# Sequence variants of a helical minibinder against a GNAT-family acetyltransferase

The surface that the binder covers is strongly basic, with arginines and histidines crowding around a few nonpolar patches. It belongs to an acetyltransferase of the GNAT family from Kineosporiaceae, and the sequence shown may be one domain of the protein. The binder is a 91-residue minibinder. Structures and outcomes alike are computed, not measured, and whether any of these designs binds is unknown.

Target sequence: MTDLVVVPATATDVPELAGVLAQAFTGDPMSAALLGRPATGPDAAARLRHLHAALLRSGPLRHGAVDVVRRAGGGPALGVAAWQAPGGGGSLRDEVREARAFVRALGARRLPEALRQQAVLARHRPRHPHWYLLEVGVADGARGLGVGSLLLGHRLAALDAEGQAAYLEASTPRSAALYARLGFVRLGPVRGLPTPTPPTSMWRPAGVPPRNRS

Starting design: MEEKKLTPEEFKKFLEEVKEYLKEPREKYKKFLIEEFGFTPEEADKELEKQSKILIEILKDMFEKRGSVPSMRRVKELIRGFLLRPPDEYR

Co-folded model of the target and the binder:
């Protein structure tokens, strides 16, 4: 039996974690929509690595949580989940600092379309306070170990203890079905993105705190 | 297909329909909270009112931002998801 642990990321982990996320998001339809090209091949892989590093630094590390699964004795990241806390959308300074990385990932010509896509996503995101699952990925070599369940279960249990809701956009019907098993309910499609099918906005109600129950 | 654009008047009627649909699931979930989690009836009512208000708030937010709401089929699924105890499909 392999002992896996969930630990918080630090800034020095970002290159490693961006690599895991870039690989996990290969072929992802929302990634392709943002890049304006297929999310496959070595050019896309390099761009995705820059994109995910920028996303990790833009809010989750400073104003949210970045959960990482590793073996208890140490070793490479097997999975990572990046979350934004309620009201923790990052500062203007964080956005400016990472603007260079976003331009490197997307290209300057893509910025207007990228901003349009972000506005579409924002219009579908409820105002009621919630944690936002920005991204989650499992390393290819870690499939079948329960890494995704461990990552999400760890954070969602903490959210339930704190009475906190969660929100995400599922890129595909398959991922939406996986999130539904974790208590996310479908709000509806996110229309206005150049994806083959619309992503699904999903909401997980806050857990009911136990009332002196044993 | 799962969303429908509404006028403000249609949205007001939609919300009244949602509130009506909430009555039966709220009674079922109230019994569950009392029997399985030891809530008093007053505590169960308070929790169910809180969850129902959050659902209504989200539907209002959708309409305010996009002029649309989910289909009633989807709303019925939302009601089930909002009013269930912590996600524990094996209880």
């Amino acid at each position: 039996m392999t002992d896996l642990v969930v630990v918080p990321a630090t800034a020095t982990d970002v290159p490693e974690l961006a690599g895991v996320l870039a690989q996990a998001f290969t072929g992802d339809p929302m990634s392709a929509a943002l890049l304006g090209r297929p999310a496959t091949g070595p050019d896309a892989a390099a761009r995705l690595r820059h994109l995910h590093a920028a996303l990790l630094r833009s809010g989750p590390l400073r104003h949210g949580a970045v959960d990482v699964v590793r073996r208890a004795g140490g070793g490479p990241a097997l999975g990572v989940a990046a979350w934004q806390a309620p009201g923790g959308g990052g500062s203007l300074r964080d956005e400016v600092r990472e603007a260079r990385a976003f331009v490197r990932a997307l290209g300057a010509r893509r910025l207007p379309e990228a901003l349009r896509q972000q506005a579409v996503l924002a219009r579908h995101r409820p105002r009621h306070p919630h944690w936002y699952l920005l991204e989650v990925g499992v390393a290819d070599g870690a499939r079948g170990l329960g890494v995704g369940s461990l990552l999400l279960g760890h954070r969602l249990a903490a959210l339930d203890a704190e009475g906190q809701a969660a929100y995400l956009e599922a890129s595909t019907p398959r991922s939406a079905a996986l999130y539904a098993r974790l208590g996310f309910v479908r709000l509806g499609p996110v229309r206005g993105l150049p994806t083959p099918t619309p992503p699904t906005s999903m909401w997980r109600p806050a857990g009911v705190p136990p009332r002196n129950r044993s | 297909m799962e969303e429908k654009k509404l006028t403000p008047e249609e949205f007001k009627k939609f919300l009244e329909e949602v509130k009506e649909y909430l009555k039966e699931p709220r009674e079922k979930y109230k019994k569950f909270l009392i029997e399985e989690f030891g809530f008093t009836p007053e505590e169960a009512d308070k929790e169910l009112e809180k969850q129902s208000k959050i659902l209504i708030e989200i539907l209002k937010d959708m309409f305010e931002k996009r002029g649309s709401v989910p289909s009633m089929r989807r709303v019925k699924e939302l009601i089930r998801g909002f009013l269930l105890r912590p996600p524990d499909e094996y209880r």

In the modelled starting complex, helix 2 of the binder lies along the target loop Arg125 to His128, where binder Asp61 and Glu64 form salt bridges with target Arg127. At one end, binder Phe39, Glu43 and Glu47 meet target Val208 and Arg211. Helix 3 sets binder Leu78 against target Val185 and Leu187, and binder Phe82 against target Trp203 and Pro205. Each variant below is compared with the working design, which at first is this starting sequence.

## 1. Variant at positions 47, 66 and 82

The mutations are glutamate 47 to arginine and arginine 66 to tyrosine, both in helix 2, and phenylalanine 82 to leucine in helix 3. Glu47 rests on target Val208. Arg66 hydrogen-bonds to the backbone of Arg123 and covers His124, while Phe82 lies against Trp203 and Pro205.

The variant is expected to be a weaker binder, so the working design stays as it is. The binder shifts on the target. Arg47 only grazes the loop from Gly207 to Pro209, Tyr66 keeps His124 but loses the hydrogen bond, and Leu82 keeps Pro205 but not Trp203. The smaller, non-aromatic Leu82 probably covers less of the target, though its share of the loss cannot be separated.

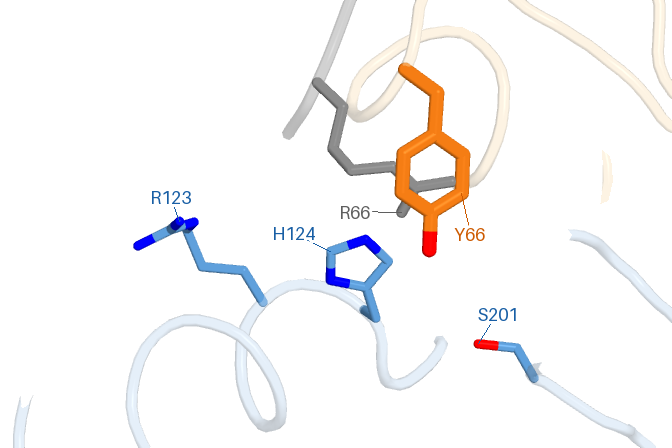
Arginine 66 to tyrosine in close-up, with the old side chain gray, the new one orange and target residues Arg123, His124 and Ser201 blue. Here and below, any dashes link polar atoms that lie close in one sampled model; some don't hold up in repeat predictions, and the text doesn't count them.

## 2. Variant at positions 33, 54, 58 and 78

Four nonpolar residues change: leucine 33 to valine in helix 1, isoleucines 54 and 58 to leucine in helix 2, and leucine 78 to histidine in helix 3. Leu33 makes only slight contact with target Val208. Ile54 sits on His128, Ile58 on Pro126, Leu187 and Trp203, and Leu78 on Val185 and Leu187.

This variant scores far below the working design, which is retained. The model finds no placement it can trust, so the new contacts cannot be read. The most conspicuous change in chemistry is His78, whose polar ring probably suits the nonpolar Val185 and Leu187 less well than leucine does.

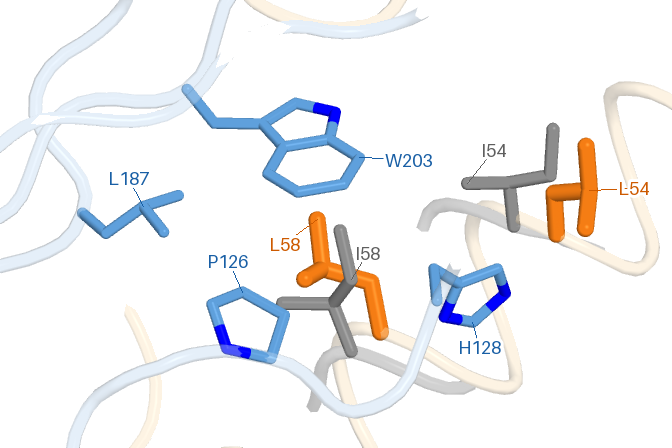
Isoleucines 54 and 58 to leucine, shown with target residues Pro126, His128, Leu187 and Trp203.

## 3. Variant at positions 37, 47 and 54

Here phenylalanine 37, at the end of helix 1, becomes tyrosine; glutamate 47 becomes tyrosine; and isoleucine 54 becomes valine. Phe37 just reaches target Arg211, Glu47 rests on Val208, and Ile54 covers His128.

The variant is expected to be a stronger binder, and all three mutations enter the working design. Tyr37 now lies against Val208 and Arg211, Tyr47 spreads over Gly207, Val208 and Pro209, and Val54 keeps His128. The larger aromatic side chain at 47 plausibly covers more of this loop than glutamate could, but the three mutations are not tested apart.

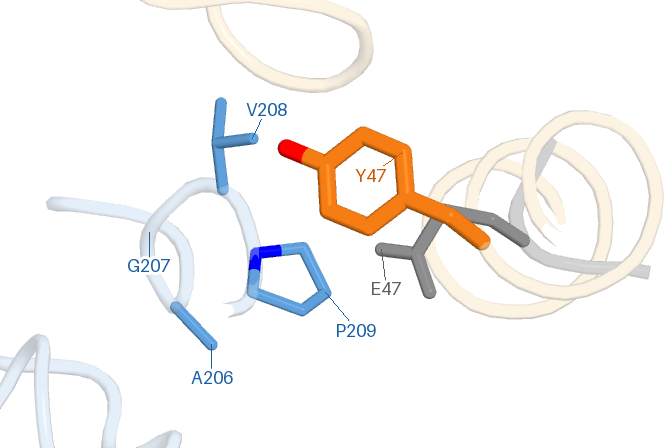
Glutamate 47 to tyrosine, shown with target residues Ala206, Gly207, Val208 and Pro209.

## 4. Variant at positions 47, 54 and 57

Three helix 2 residues change: tyrosine 47 to isoleucine, valine 54 to aspartate and glutamate 57 to serine. Tyr47 covers target Gly207, Val208 and Pro209, Val54 lies on His128, and Glu57 hydrogen-bonds to the same histidine.

Binding is expected to be much weaker, and the working design is unchanged. Yet most contacts survive. Ile47 loses only Gly207, Asp54 adds a hydrogen bond to His128, and Ser57 keeps the one that Glu57 made. The contacts therefore do not explain so large a drop.

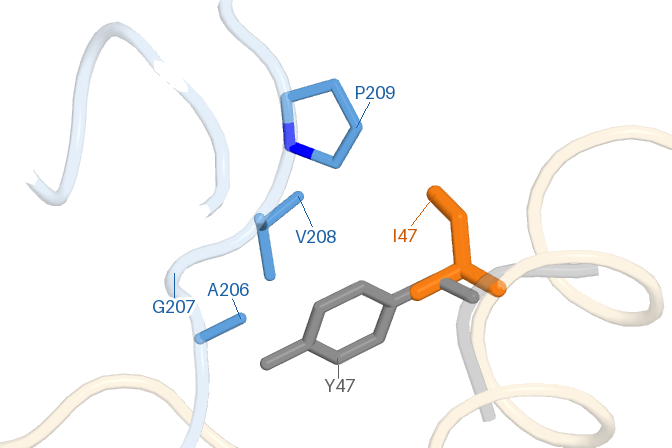
Tyrosine 47 to isoleucine, shown with target residues Ala206, Gly207, Val208 and Pro209.

## 5. Variant at positions 51, 57, 74 and 82

In helix 2, glutamine 51 becomes leucine and glutamate 57 becomes tryptophan; in helix 3, arginine 74 becomes asparagine and phenylalanine 82 becomes tryptophan. Gln51 hydrogen-bonds to the backbone of target Ala206 and Glu57 to His128. Arg74 lies on Arg186, and Phe82 on Trp203 and Pro205.

The mutations together are expected to hurt badly, and none is kept. The binder moves. Leu51 has no lasting contact, Trp57 stacks up bulk on Arg127 and His128 without the hydrogen bond, and Trp82 loses Trp203. Asn74, by contrast, gains a hydrogen bond to the backbone of Arg186. A likely contributor is Leu51, which is nonpolar and cannot replace glutamine's hydrogen bond.

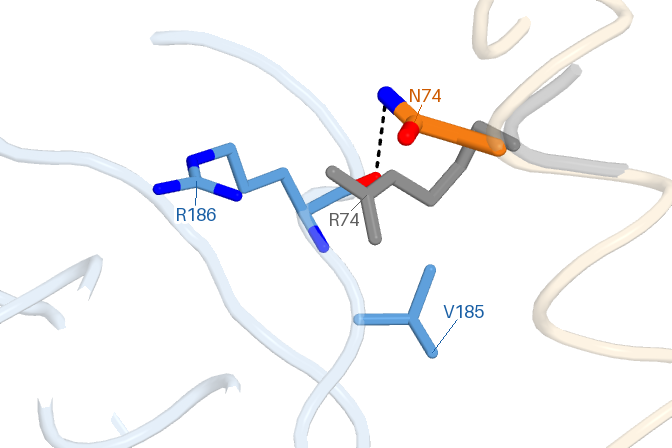
Arginine 74 to asparagine, with the old binder laid onto the new pose and target residues Val185 and Arg186 drawn.

## 6. Variant at positions 39, 74 and 80

The mutations are phenylalanine 39 to leucine, in the loop after helix 1, and arginine 74 to glutamate and arginine 80 to lysine, both in helix 3. Phe39 covers target Val208 and Pro209, Arg74 lies on Arg186, and Arg80 has no steady partner.

The variant scores about level with the working design, which is kept. Leu39 holds Val208 but gives up Pro209, Glu74 loses contact with the target, and Lys80 remains without one. Arg74 faces another arginine, so losing that contact may cost little.

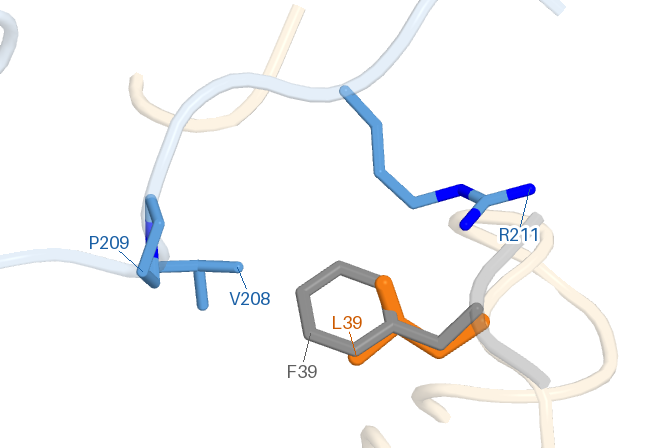
Phenylalanine 39 to leucine, shown with target residues Val208, Pro209 and Arg211.

## 7. Variant at positions 33, 61, 78 and 81

Leucine 33 becomes glutamine, aspartate 61 histidine, leucine 78 phenylalanine and glycine 81, in helix 3, alanine. Leu33 has a slight contact with target Val208. Asp61 forms a salt bridge with Arg127, Leu78 covers Val185 and Leu187, and Gly81 brushes Val185 and Pro205.

Together these are expected to hurt, and the working design stands. The binder shifts, and His61 turns to His124 and Pro126. Phe78 keeps both of its nonpolar neighbours, Ala81 rests on Pro205, and Gln33 touches nothing steadily. The lost salt bridge is a reasonable suspect, since histidine lacks the negative charge that aspartate offers Arg127.

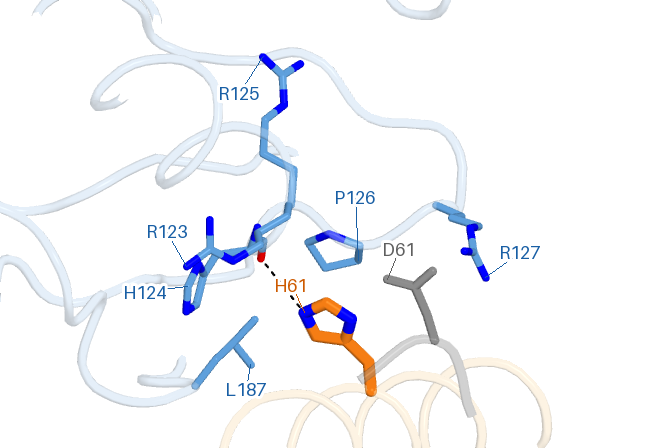
Aspartate 61 to histidine, shown with target residues Arg123, His124, Arg125, Pro126, Arg127 and Leu187.

## 8. Variant at positions 38, 54, 65 and 66

Glycine 38, in the loop after helix 1, becomes aspartate. In helix 2, valine 54 becomes histidine, lysine 65 tryptophan and arginine 66 tyrosine. Gly38 has no steady contact and Val54 covers target His128. Lys65 lies along Arg123 and Arg127 and hydrogen-bonds to the backbone of Arg125; Arg66 bonds to the backbone of Arg123 and covers His124.

The variant scores far below the working design, and nothing is carried forward. In a shifted pose, His54 gains Trp203 and Pro205, and Tyr66 reaches Gly188, Pro189 and Arg191. Trp65 keeps only a hydrogen bond to the backbone of Arg123, and Asp38 skims Arg211. New contacts outnumber the lost ones at these positions, so they do not account for the result.

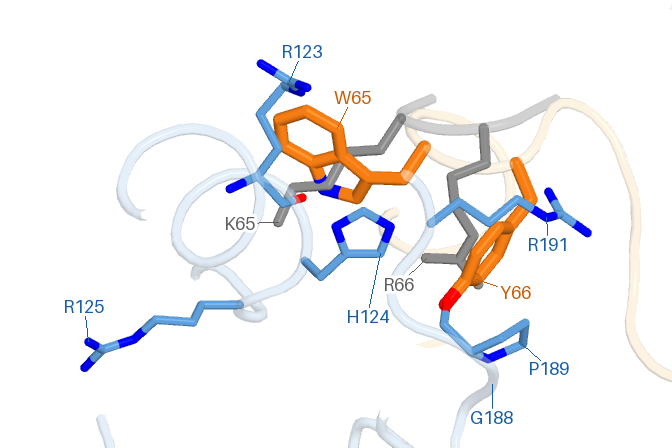
Lysine 65 to tryptophan and arginine 66 to tyrosine, with the old binder laid onto the new pose and target residues Arg123, His124, Arg125, Gly188, Pro189 and Arg191 drawn.

## 9. Variant at positions 39, 64 and 66

Phenylalanine 39 becomes tryptophan, glutamate 64 aspartate and arginine 66 tyrosine. Phe39 covers target Val208 and Pro209, Glu64 forms a salt bridge with Arg127, and Arg66 holds the backbone of Arg123 and lies on His124.

A weaker binder is expected, and the working design is kept. All three new side chains nevertheless retain the contacts of the old ones. Elsewhere Tyr47 loses Gly207, but this is a small change, and the cause stays open.

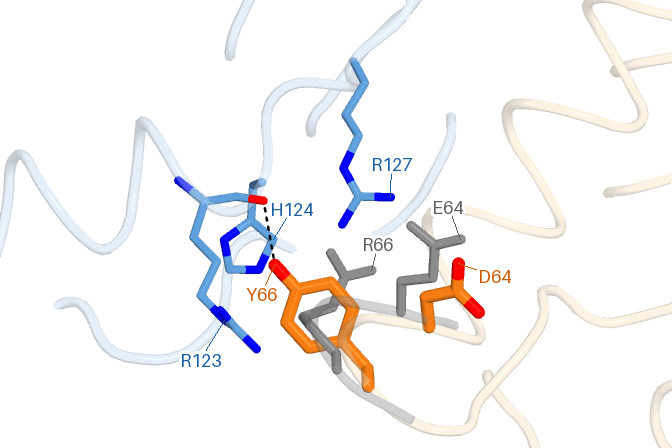
Arginine 66 to tyrosine and glutamate 64 to aspartate, shown with target residues Arg123, His124 and Arg127.

## 10. Variant at positions 21, 50, 66 and 90

The mutations are tyrosine 21 to leucine in helix 1, lysine 50 to arginine and arginine 66 to leucine in helix 2, and tyrosine 90 to phenylalanine near the C-terminus. Only Arg66 has steady target contacts beforehand, with the backbone of Arg123 and with His124.

The variant is expected to be a stronger binder, and its four mutations join the working design. Arg50 now hydrogen-bonds to the backbone of target Ala206 and Gly207, and Leu66 covers Arg123 and His124. Positions 21 and 90 still touch nothing. Replacing Arg66 removes a positive charge from a basic surface, which may help, but the gain cannot be assigned to one mutation.

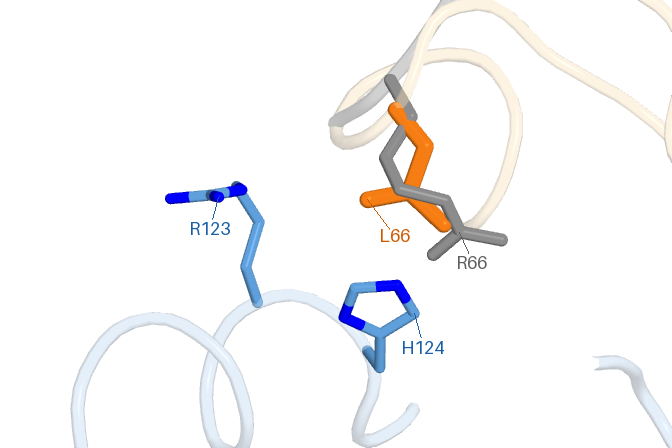
Arginine 66 to leucine, shown with target residues Arg123 and His124.

## 11. Variant at positions 51, 65, 81 and 91

Glutamine 51 becomes glutamate, lysine 65 tyrosine, glycine 81 serine and the C-terminal arginine 91 methionine. Gln51 hydrogen-bonds to the backbone of target Ala206. Lys65 covers Arg123 and Arg127 and bonds to the backbone of Arg125, Gly81 grazes Val185 and Pro205, and Arg91 is free.

The expected effect is a large loss, so the working design stays. Glu51 merely skirts Pro205 and Ala206. Tyr65 still covers both arginines and bonds to Arg127 but releases Arg125, Ser81 rests on Val185, and Met91 remains free. Losing two hydrogen bonds to the target backbone probably contributes.

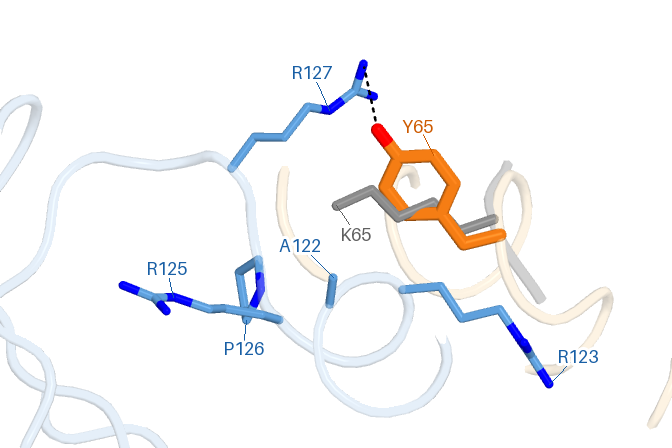
Lysine 65 to tyrosine, shown with target residues Ala122, Arg123, Arg125, Pro126 and Arg127.

## 12. Variant at positions 37, 57 and 78

Tyrosine 37 returns to phenylalanine, glutamate 57 becomes alanine and leucine 78 becomes arginine. Tyr37 now has only a light contact with target Arg211, Glu57 hydrogen-bonds to His128, and Leu78 covers Val185 and Leu187.

This variant scores below the working design, which is retained. Phe37 behaves much like Tyr37, and Ala57 loses His128 entirely. Arg78 keeps Val185, trades Leu187 for Arg186 and bonds to that residue's backbone. Adding a positive charge beside Arg186 is probably unfavourable, whatever the new hydrogen bond returns.

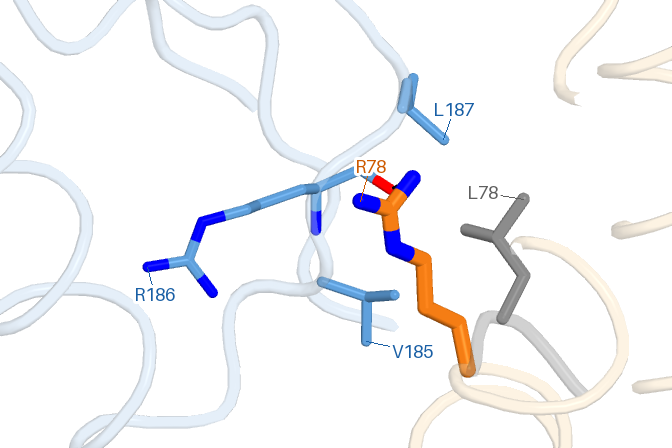
Leucine 78 to arginine, shown with target residues Val185, Arg186 and Leu187.

## 13. Variant at positions 37, 57 and 91

The mutations are tyrosine 37 to leucine, glutamate 57 to proline and arginine 91 to lysine. Tyr37 lightly meets target Arg211, Glu57 hydrogen-bonds to His128, and Arg91 has no steady contact.

Binding is expected to be far weaker, and the working design is unchanged. Leu37 still meets Arg211 lightly, Lys91 remains free, and Pro57 loses His128. Proline fits poorly within a helix, so damage to helix 2 is a likely reason beyond the missing contact.

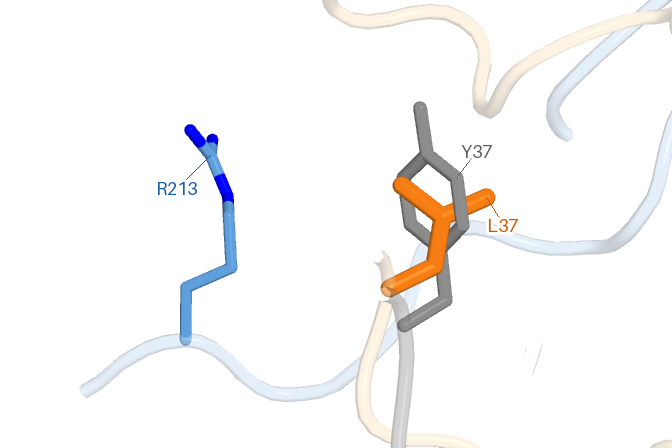
Tyrosine 37 to leucine, shown with target residue Arg213.

## 14. Variant at positions 47, 51, 61 and 74

In helix 2, tyrosine 47 becomes isoleucine, glutamine 51 histidine and aspartate 61 glutamate; in helix 3, arginine 74 becomes valine. Tyr47 covers target Val208, Gln51 bonds to the backbone of Ala206, Asp61 forms a salt bridge with Arg127 and bonds to its backbone, and Arg74 lies on Arg186.

The combination is expected to hurt, and the working design holds. Glu61 preserves both interactions with Arg127 and adds Pro126. Ile47 moves to Pro209, His51 loses its hydrogen bond and Val74 barely meets Arg186. The weakened contacts at 47 and 51 are the likelier source of the loss, though they are not isolated.

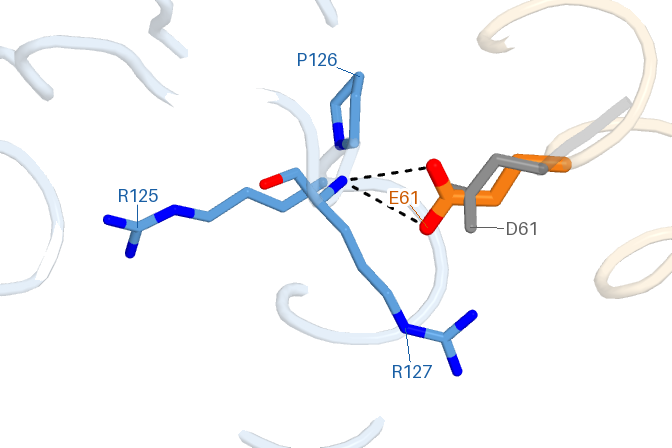
Aspartate 61 to glutamate, shown with target residues Arg125, Pro126 and Arg127.

## 15. Variant at positions 61, 74 and 89

Aspartate 61 again becomes glutamate, now with arginine 74 to histidine and glutamate 89, in the C-terminal loop, to threonine. Asp61 holds target Arg127 as before, Arg74 lies on Arg186, and Glu89 is free.

The variant scores about the same as the working design, which is not replaced. Glu61 again keeps the salt bridge and adds Pro126. His74 covers Arg186 and Leu187 and bonds to the backbone of Arg186, while Thr89 comes near Asp160 and Arg204. Glutamate carries the same charge as aspartate, which probably explains why position 61 accepts it here.

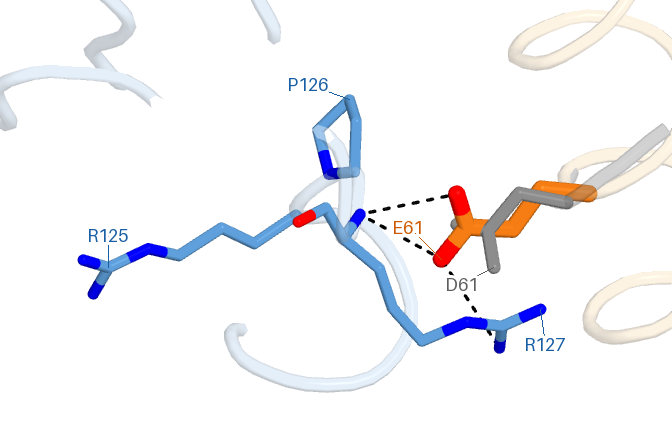
Aspartate 61 to glutamate, shown with target residues Arg125, Pro126 and Arg127.

## The best design and what the target favors

The best design is the one reached with the variant in section 10. It differs from the start by Leu21, Tyr37, Tyr47, Arg50, Val54, Leu66 and Phe90, and is expected to be a far stronger binder than the starting design.

Final design: MEEKKLTPEEFKKFLEEVKELLKEPREKYKKFLIEEYGFTPEEADKYLERQSKVLIEILKDMFEKLGSVPSMRRVKELIRGFLLRPPDEFR

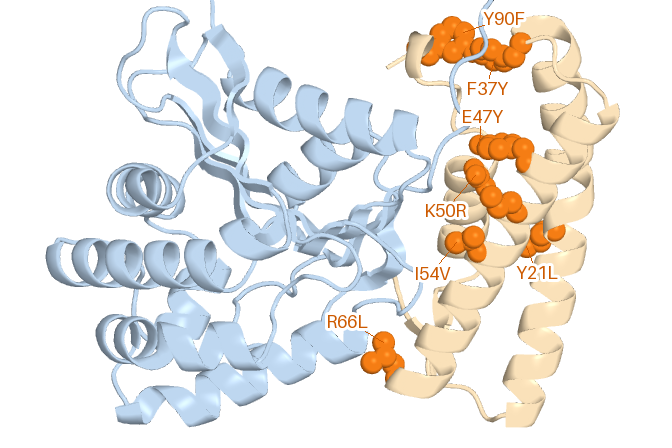
The whole final complex, with the target pale blue, the binder pale orange and the side chains that differ from the start as orange spheres.

The predictions favor a binder whose helix 2 answers the basic loop with negative charge. Binder Asp61 and Glu64 both pair with target Arg127. Position 61 tolerates glutamate in one combination, whereas the only variant with histidine there scores lower. Glu57 hydrogen-bonds to target His128, and serine, tryptophan, alanine and proline all appear there only in weaker variants. Proline is best avoided within the helix.

Around target Ala206 to Pro209, the predictions favor an aromatic side chain at 47 and polar ones at 50 and 51. Tyr47 arrives with a gain, while arginine and isoleucine occur there only in losing combinations. Arg50 and Gln51 both hold the target backbone, and every replacement of Gln51 accompanies a loss.

The nonpolar patches call for nonpolar partners: Leu78 against target Val185 and Leu187, Ile58 against Pro126, Leu187 and Trp203, and Phe82 against Trp203 and Pro205. Polar or charged replacements at 78 are a poor prospect. At 54, small, nonpolar valine is favored over the leucine, aspartate and histidine tried. At 66, leucine appears in a gain and tyrosine only in losses, while Lys65 is best left alone.

Position 74 is more forgiving, since glutamate and histidine each appear in a variant that holds level. Most of these lessons rest on mutations made together, so they indicate which residues to test singly, not settled effects. Contact counts alone are also a poor guide, as several variants keep or gain contacts and are still expected to bind less well.